User: How does this nanobody sit on its target, the flavoprotein NrdI from the Terrabacteria group?

Target: MIVVFDSLTGQCQRFAEKLGVPCIDILDYEPIDEDIFLVTRSWDFGKVTEETKAFLEHEAAKVIGLAVGGNRNWGTNFGAAGDKIHHEYNIELVLKFEGSGFTKDVELVQTWIESYKGRTNK

Starting nanobody: QVQLVESGGGLVQPGRSLRLSCAASGYTLRFFRSAWYRQAPGKQRELVASIRPRGRTEYADSVKGRFTISRDNGKNTVYLQMNSLKPEDTAVYYCNVLGGEYWGQGTQVTVSS

Co-folded model of the target and the binder:
Amino acid sequence: MIVVFDSLTGQCQRFAEKLGVPCIDILDYEPIDEDIFLVTRSWDFGKVTEETKAFLEHEAAKVIGLAVGGNRNWGTNFGAAGDKIHHEYNIELVLKFEGSGFTKDVELVQTWIESYKGRTNK
Amino acid sequence: QVQLVESGGGLVQPGRSLRLSCAASGYTLRFFRSAWYRQAPGKQRELVASIRPRGRTEYADSVKGRFTISRDNGKNTVYLQMNSLKPEDTAVYYCNVLGGEYWGQGTQVTVSS
Repeated sequence: MIVVFDSLTGQCQRFAEKLGVPCIDILDYEPIDEDIFLVTRSWDFGKVTEETKAFLEHEAAKVIGLAVGGNRNWGTNFGAAGDKIHHEYNIELVLKFEGSGFTKDVELVQTWIESYKGRTNK
Repeated sequence: QVQLVESGGGLVQPGRSLRLSCAASGYTLRFFRSAWYRQAPGKQRELVASIRPRGRTEYADSVKGRFTISRDNGKNTVYLQMNSLKPEDTAVYYCNVLGGEYWGQGTQVTVSS
């Protein structure tokens, strides 16, 4: 398993690096035969980025779950890119977070990842 | 559907130049690493040059200083400028993306007197 992150200001990168799984910038990603956890961001009031769209067009089948960074001041648009990805690709939206994520947010995603690995090791 | 179309190959004399092009459709080159490979008769396919989304380039030692990879995001096209061509550069040149997932059909480059 690898984490692929889409980060503009370093926030999603810092979240991804806290997860304790090997991670790579979405623009440095080369296709690999591994499950992917996606850490992406909302932009322009809830849109999916062009980078994440291009990635998902080719790699969506490997993406087992995602977390999305957003801004709670956007109200209903908070992390809406994650909802759009879930709707279009049927990829589980595990978490919406702010900034580089609270410790509790990171632990939630880490627990989810370990649970997923337990299900797939049988 | 992803398509890669190479062009610009030909027969040239040693010391001359060629510019190869790879036009992509169904695939946005801007967001992925692109590469040129070549295969001479009886030899394995080898990496010639690559370019990453942020513009970092890599070259095979045998072509450093003579070849330049570049990309035009507006035309969704990657280029290989080949200067000071040598007979050893004779090969079919292939455009490649997504770590070998997609290949063009190739364009022949022949460097001969």

Advisor: Numbering each chain sequentially, the binder's CDR1 rests Tyr27, Phe31 and Phe32 against the target helix bearing Glu50, Glu51, Ala54 and His58, while binder Arg33 lies against target Glu30. In CDR2, Pro53 and Arg54 meet target Leu27, and Arg54 forms salt bridges with target Asp25 and Asp28. CDR3's Leu98 touches target Pro31 and His58. All structures and outcomes here are computed, not measured in an assay.

User: Is the binder worse after Tyr27→Phe?

Advisor: Yes, it is predicted to bind far worse. Tyr27 leans on target His58, and without its hydroxyl no reliable complex emerges. That contact doesn't explain so large a drop.

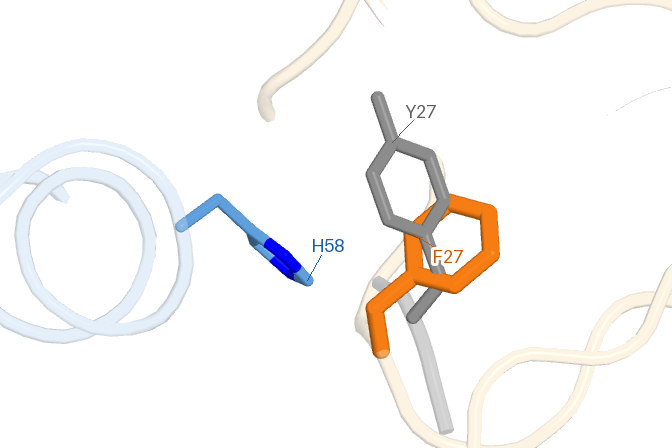
Tyr27→Phe is overlaid on the earlier pose beside His58, with the old side chain gray, the new one orange and target residues blue. Throughout, dashed lines are the polar contacts of just the one model drawn; the text follows the consensus of the predictions, so the two can differ.

User: Does Phe32→Asp retain, exceed or fall short of the starting design's binding?

Advisor: It falls far short in the prediction, with no dependable pose. Phe32 covers target Ala54 and His58, and a small, charged aspartate probably cannot replace that ring.

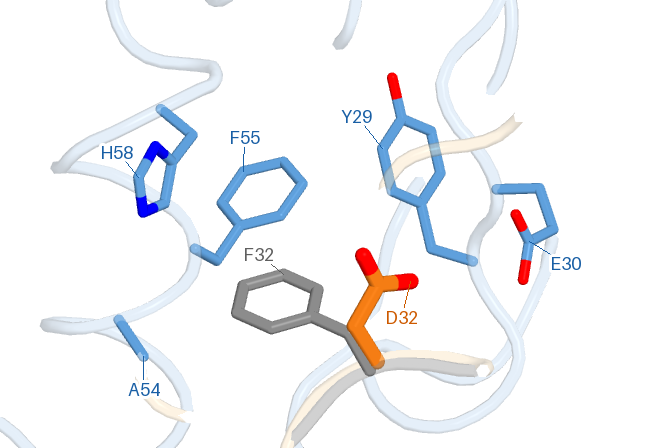
Phe32→Asp is overlaid on the earlier pose near target Ala54, Phe55 and His58.

User: Will the target be bound less tightly after Phe31→Met?

Advisor: Yes, much less tightly, the model predicts, and the placement becomes uncertain. Phe31 lies across target Glu50, Glu51 and Ala54. Methionine is also hydrophobic, so the ring's flat, rigid shape may matter.

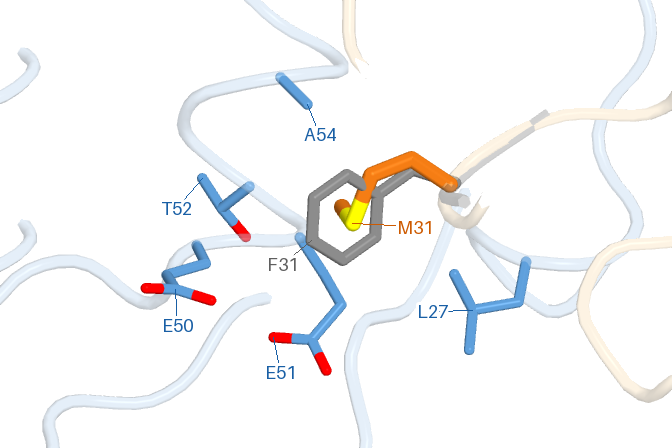
Phe31→Met is overlaid on the earlier pose near target Glu50, Glu51 and Ala54.

User: True or false: Arg52→Lys would cost some binding.

Advisor: False; predicted binding is retained. This CDR2 arginine only grazes target Asp28 and Glu30, while lysine keeps the charge and brushes Asp28. The starting design remains the running best.

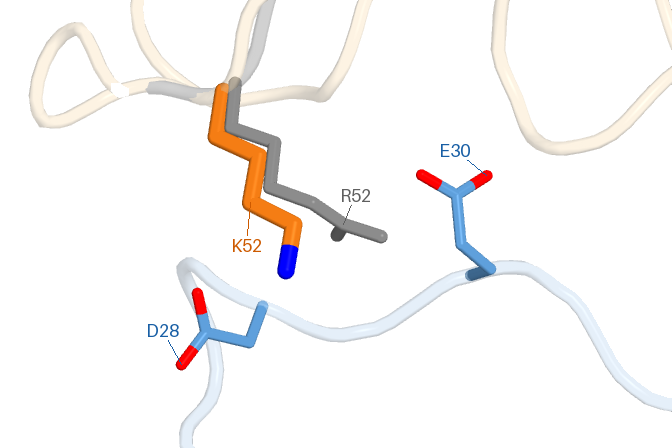
Arg52→Lys is shown with target Asp28 and Glu30.

User: True or false: the Glu101→Arg variant binds less tightly than the running best.

Advisor: False; it is predicted to bind more tightly and becomes the running best. In CDR3, Glu101 has no lasting contact. Arginine forms a salt bridge with target Glu59 and a hydrogen bond to the His58 backbone, apparently outweighing the like charge of nearby target Lys62. Binder Arg33 also gains a salt bridge with target Glu30.

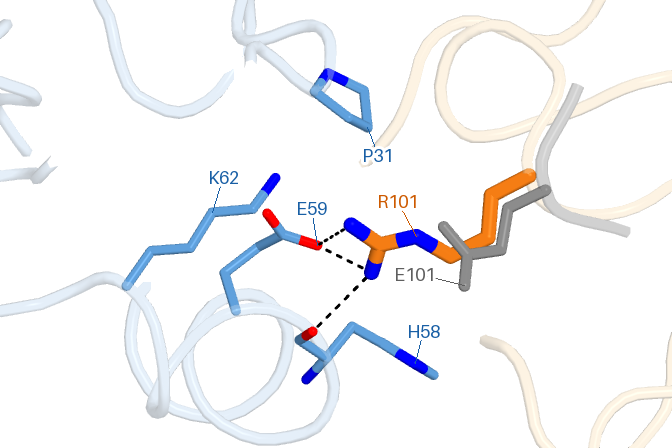
Glu101→Arg is shown with target His58, Glu59 and Lys62.

User: Would binding be better or worse after Leu98→Tyr?

Advisor: Neither, it is expected to be similar, so leucine stays. Tyrosine still touches target Pro31 and His58 and adds a hydrogen bond to Glu59, but binder Arg101 loses its salt bridge there. The two effects may cancel.

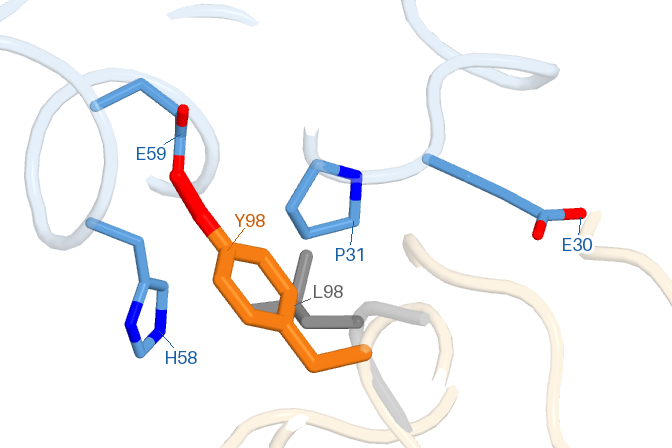
Leu98→Tyr is shown with target Pro31, His58 and Glu59.

User: Is the binder worse after Arg33→Asp?

Advisor: Yes, predicted binding is worse. The salt bridge to target Glu30 disappears, and the binder adopts a different pose, with aspartate near target Asp28. Repulsion from this acidic stretch is a likely cause.

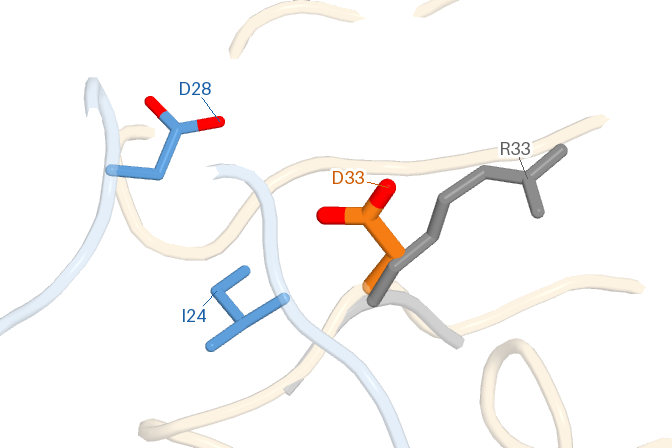
Arg33→Asp is shown with target Ile24 and Asp28, the old binder overlaid on the new pose.

User: Does Phe32→Tyr match, exceed or fall short of the running best?

Advisor: It is predicted to fall short. Phe32 now touches target Ala54, Phe55 and His58. Tyrosine keeps only Ala54, adding a hydrogen bond to its backbone. As with aspartate, polarity seems a poor trade for nonpolar contact here.

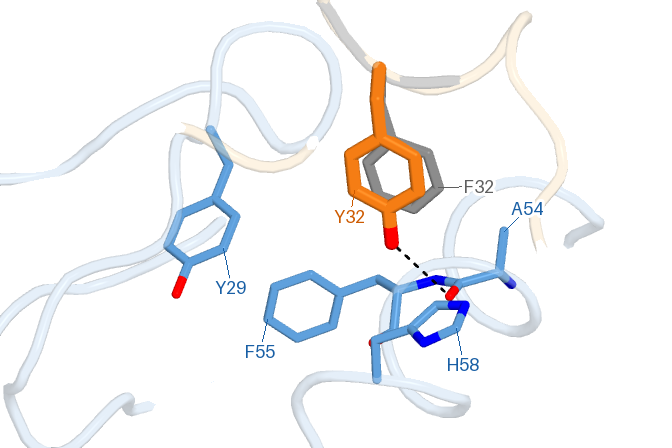
Phe32→Tyr is shown with target Ala54, Phe55 and His58.

User: Will the target be held less tightly after Pro53→Thr?

Advisor: Yes, far less tightly in the prediction. Threonine keeps proline's contact with target Leu27 and even hydrogen-bonds to its backbone, so the contacts don't explain the loss. Proline may hold CDR2 in shape.

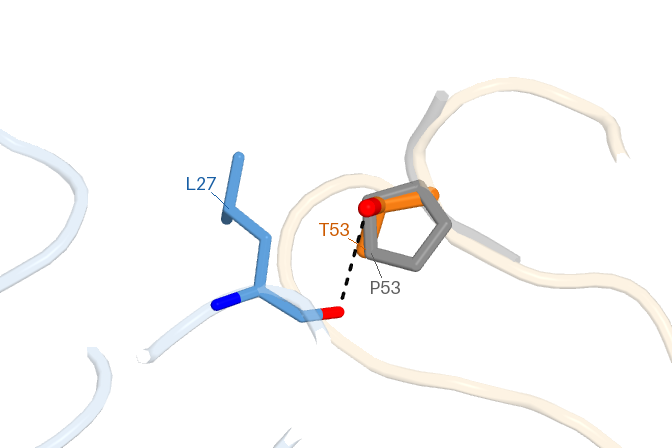
Pro53→Thr is shown with target Leu27.

User: True or false: Phe31→Arg would cost some binding.

Advisor: True, a large loss is predicted, with no trustworthy pose. Phe31 here spans target Leu27, Glu50, Glu51 and Ala54. Despite the neighbouring acids, arginine fares poorly like methionine, again suggesting a need for the ring.

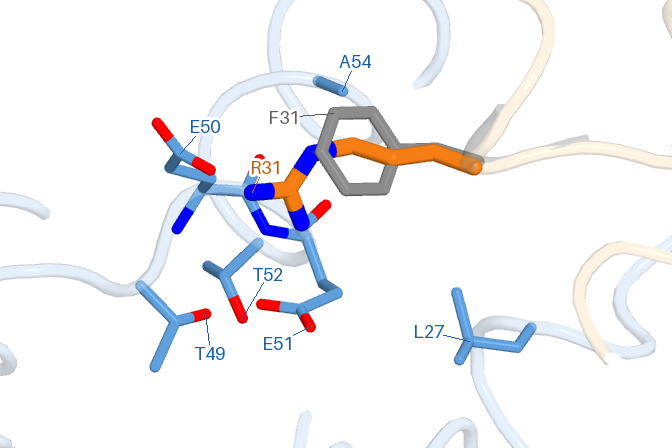
Phe31→Arg is overlaid on the earlier pose near target Leu27, Glu50, Glu51 and Ala54.

User: True or false: Tyr27→Phe, now alongside Arg101, binds less tightly than the running best.

Advisor: False; predicted binding is tighter, and phenylalanine is carried forward. Either ring rests on target His58, so contacts don't account for the gain. Arg101, absent when this mutation was first tried, may steady the complex enough to reverse its effect.

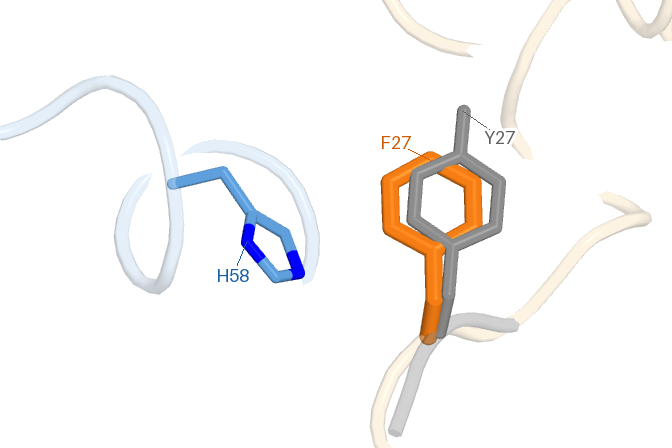
Tyr27→Phe is shown with target His58.

User: Would binding be better or worse after Arg54→Leu?

Advisor: Far worse, according to the prediction. Leucine cannot form arginine's salt bridges with target Asp25 and Asp28 and hardly reaches Leu27, which binder Phe31 also loses. Both charge and length probably count.

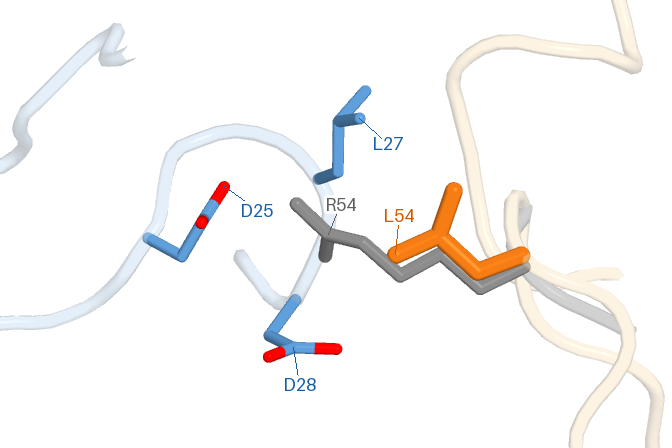
Arg54→Leu is shown with target Asp25, Leu27 and Asp28.

User: Is the binder worse after Arg101→Met?

Advisor: Yes, far worse in the model, with no settled placement. Methionine is long but lacks the charged group that bonds to target Glu59 and the His58 backbone, suggesting that this group anchors CDR3.

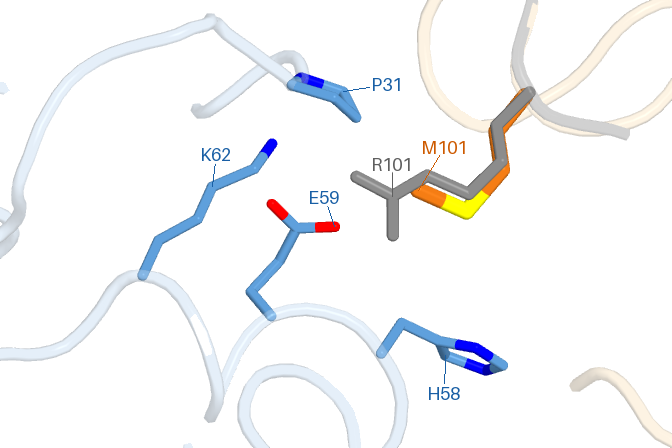
Arg101→Met is shown with target His58, Glu59 and Lys62.

User: Does Phe27→Val retain, exceed or fall short of the running best's binding?

Advisor: It is predicted to exceed it and becomes the running best. Valine still touches target His58, so a ring appears unnecessary. The contacts don't reveal why the smaller side chain is preferred.

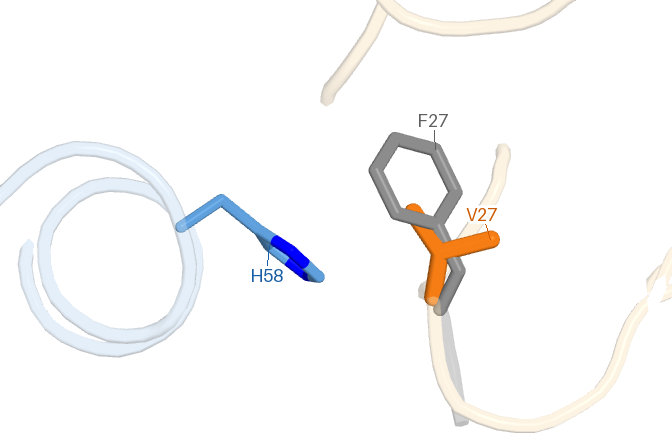
Phe27→Val is shown with target His58.

User: Will the target be bound less tightly after Pro53→Asn?

Advisor: Yes, predicted binding is much weaker. Contact with target Leu27 survives, while binder Arg52 shifts a salt bridge from target Glu30 to Asp28. As with threonine, losing proline's rigidity may be the cost.

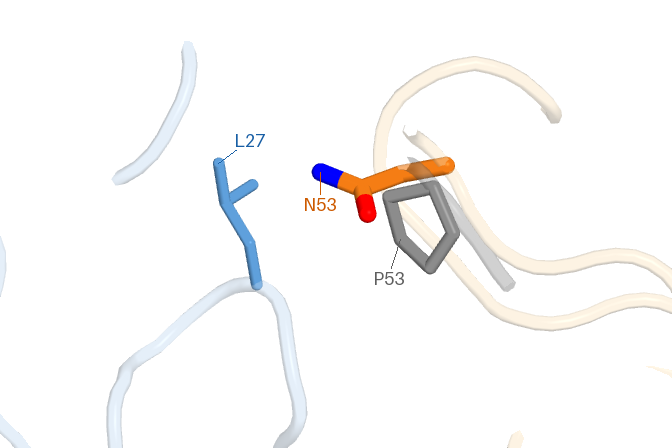
Pro53→Asn is shown with target Leu27.

User: True or false: Leu98→Arg would cost some binding.

Advisor: True, the predicted loss is large. Arginine keeps target Pro31 and His58 and gains a salt bridge with Glu59. But binder Arg101 loses its hydrogen bond to the His58 backbone, binder Arg30 its salt bridge with target Glu50, and binder Phe32 its contact with target Phe55. Adjacent arginines may compete for this patch.

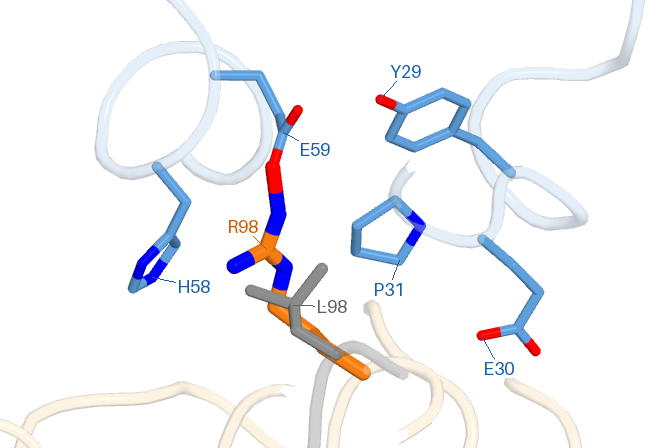
Leu98→Arg is shown with target Pro31, His58 and Glu59.

User: True or false: Leu98→Tyr, now alongside Val27, binds less tightly than the running best.

Advisor: False; it is predicted to bind more tightly and is kept. Tyrosine trades target His58 for Tyr29, Glu30 and Glu59, keeps Pro31 and hydrogen-bonds to Glu59. This time binder Arg101 retains its salt bridge and also reaches Pro31. These gains apparently outweigh binder Phe32 losing target Phe55 and binder Arg52 losing its salt bridge to target Glu30.

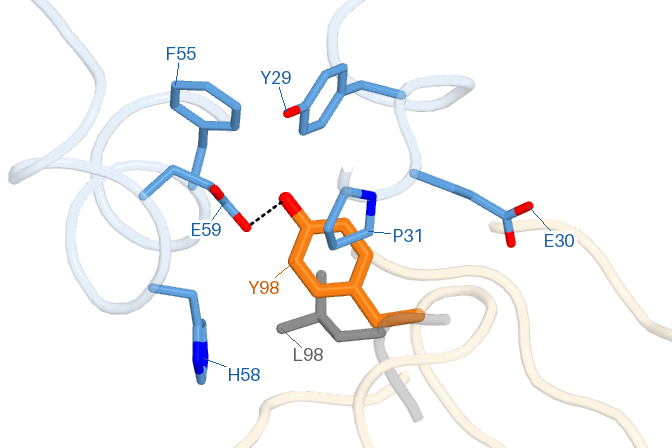
Leu98→Tyr is shown with target Tyr29, Glu30, Pro31 and Glu59.

User: Which design is best overall?

Advisor: Tyr27→Val + Leu98→Tyr + Glu101→Arg, which has a confidently modelled interface and is predicted to bind far better than the start.

Its sequence: QVQLVESGGGLVQPGRSLRLSCAASGVTLRFFRSAWYRQAPGKQRELVASIRPRGRTEYADSVKGRFTISRDNGKNTVYLQMNSLKPEDTAVYYCNVYGGRYWGQGTQVTVSS

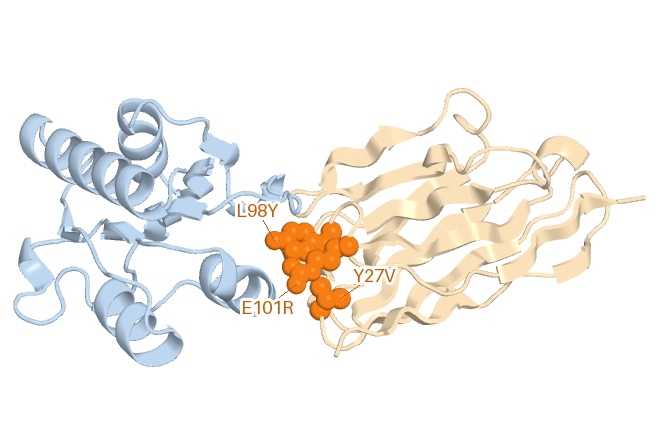
The whole complex shows the target in pale blue, the binder in pale orange and the changed side chains as orange spheres.

User: What does this target want from a binder?

Advisor: The predictions favor binder arginines at 33, 54 and 101, facing target Glu30, Asp25 and Glu59 respectively. They favor phenylalanines at 31 and 32 against the helix around target Ala54, and proline at 53 beside target Leu27. With Arg101 present, a small hydrophobic valine at 27 suits target His58, and with both in place, tyrosine at 98 links the target's Tyr29–Pro31 loop to Glu59.

They disfavor removing those positive charges, flexible chains at 31, and polar replacements at 32 or 53. Even on this acidic surface, arginine is unwelcome at 31 and 98. A new hydrogen bond or salt bridge can cost more than it adds, and a mutation's effect can change with the rest of the binder.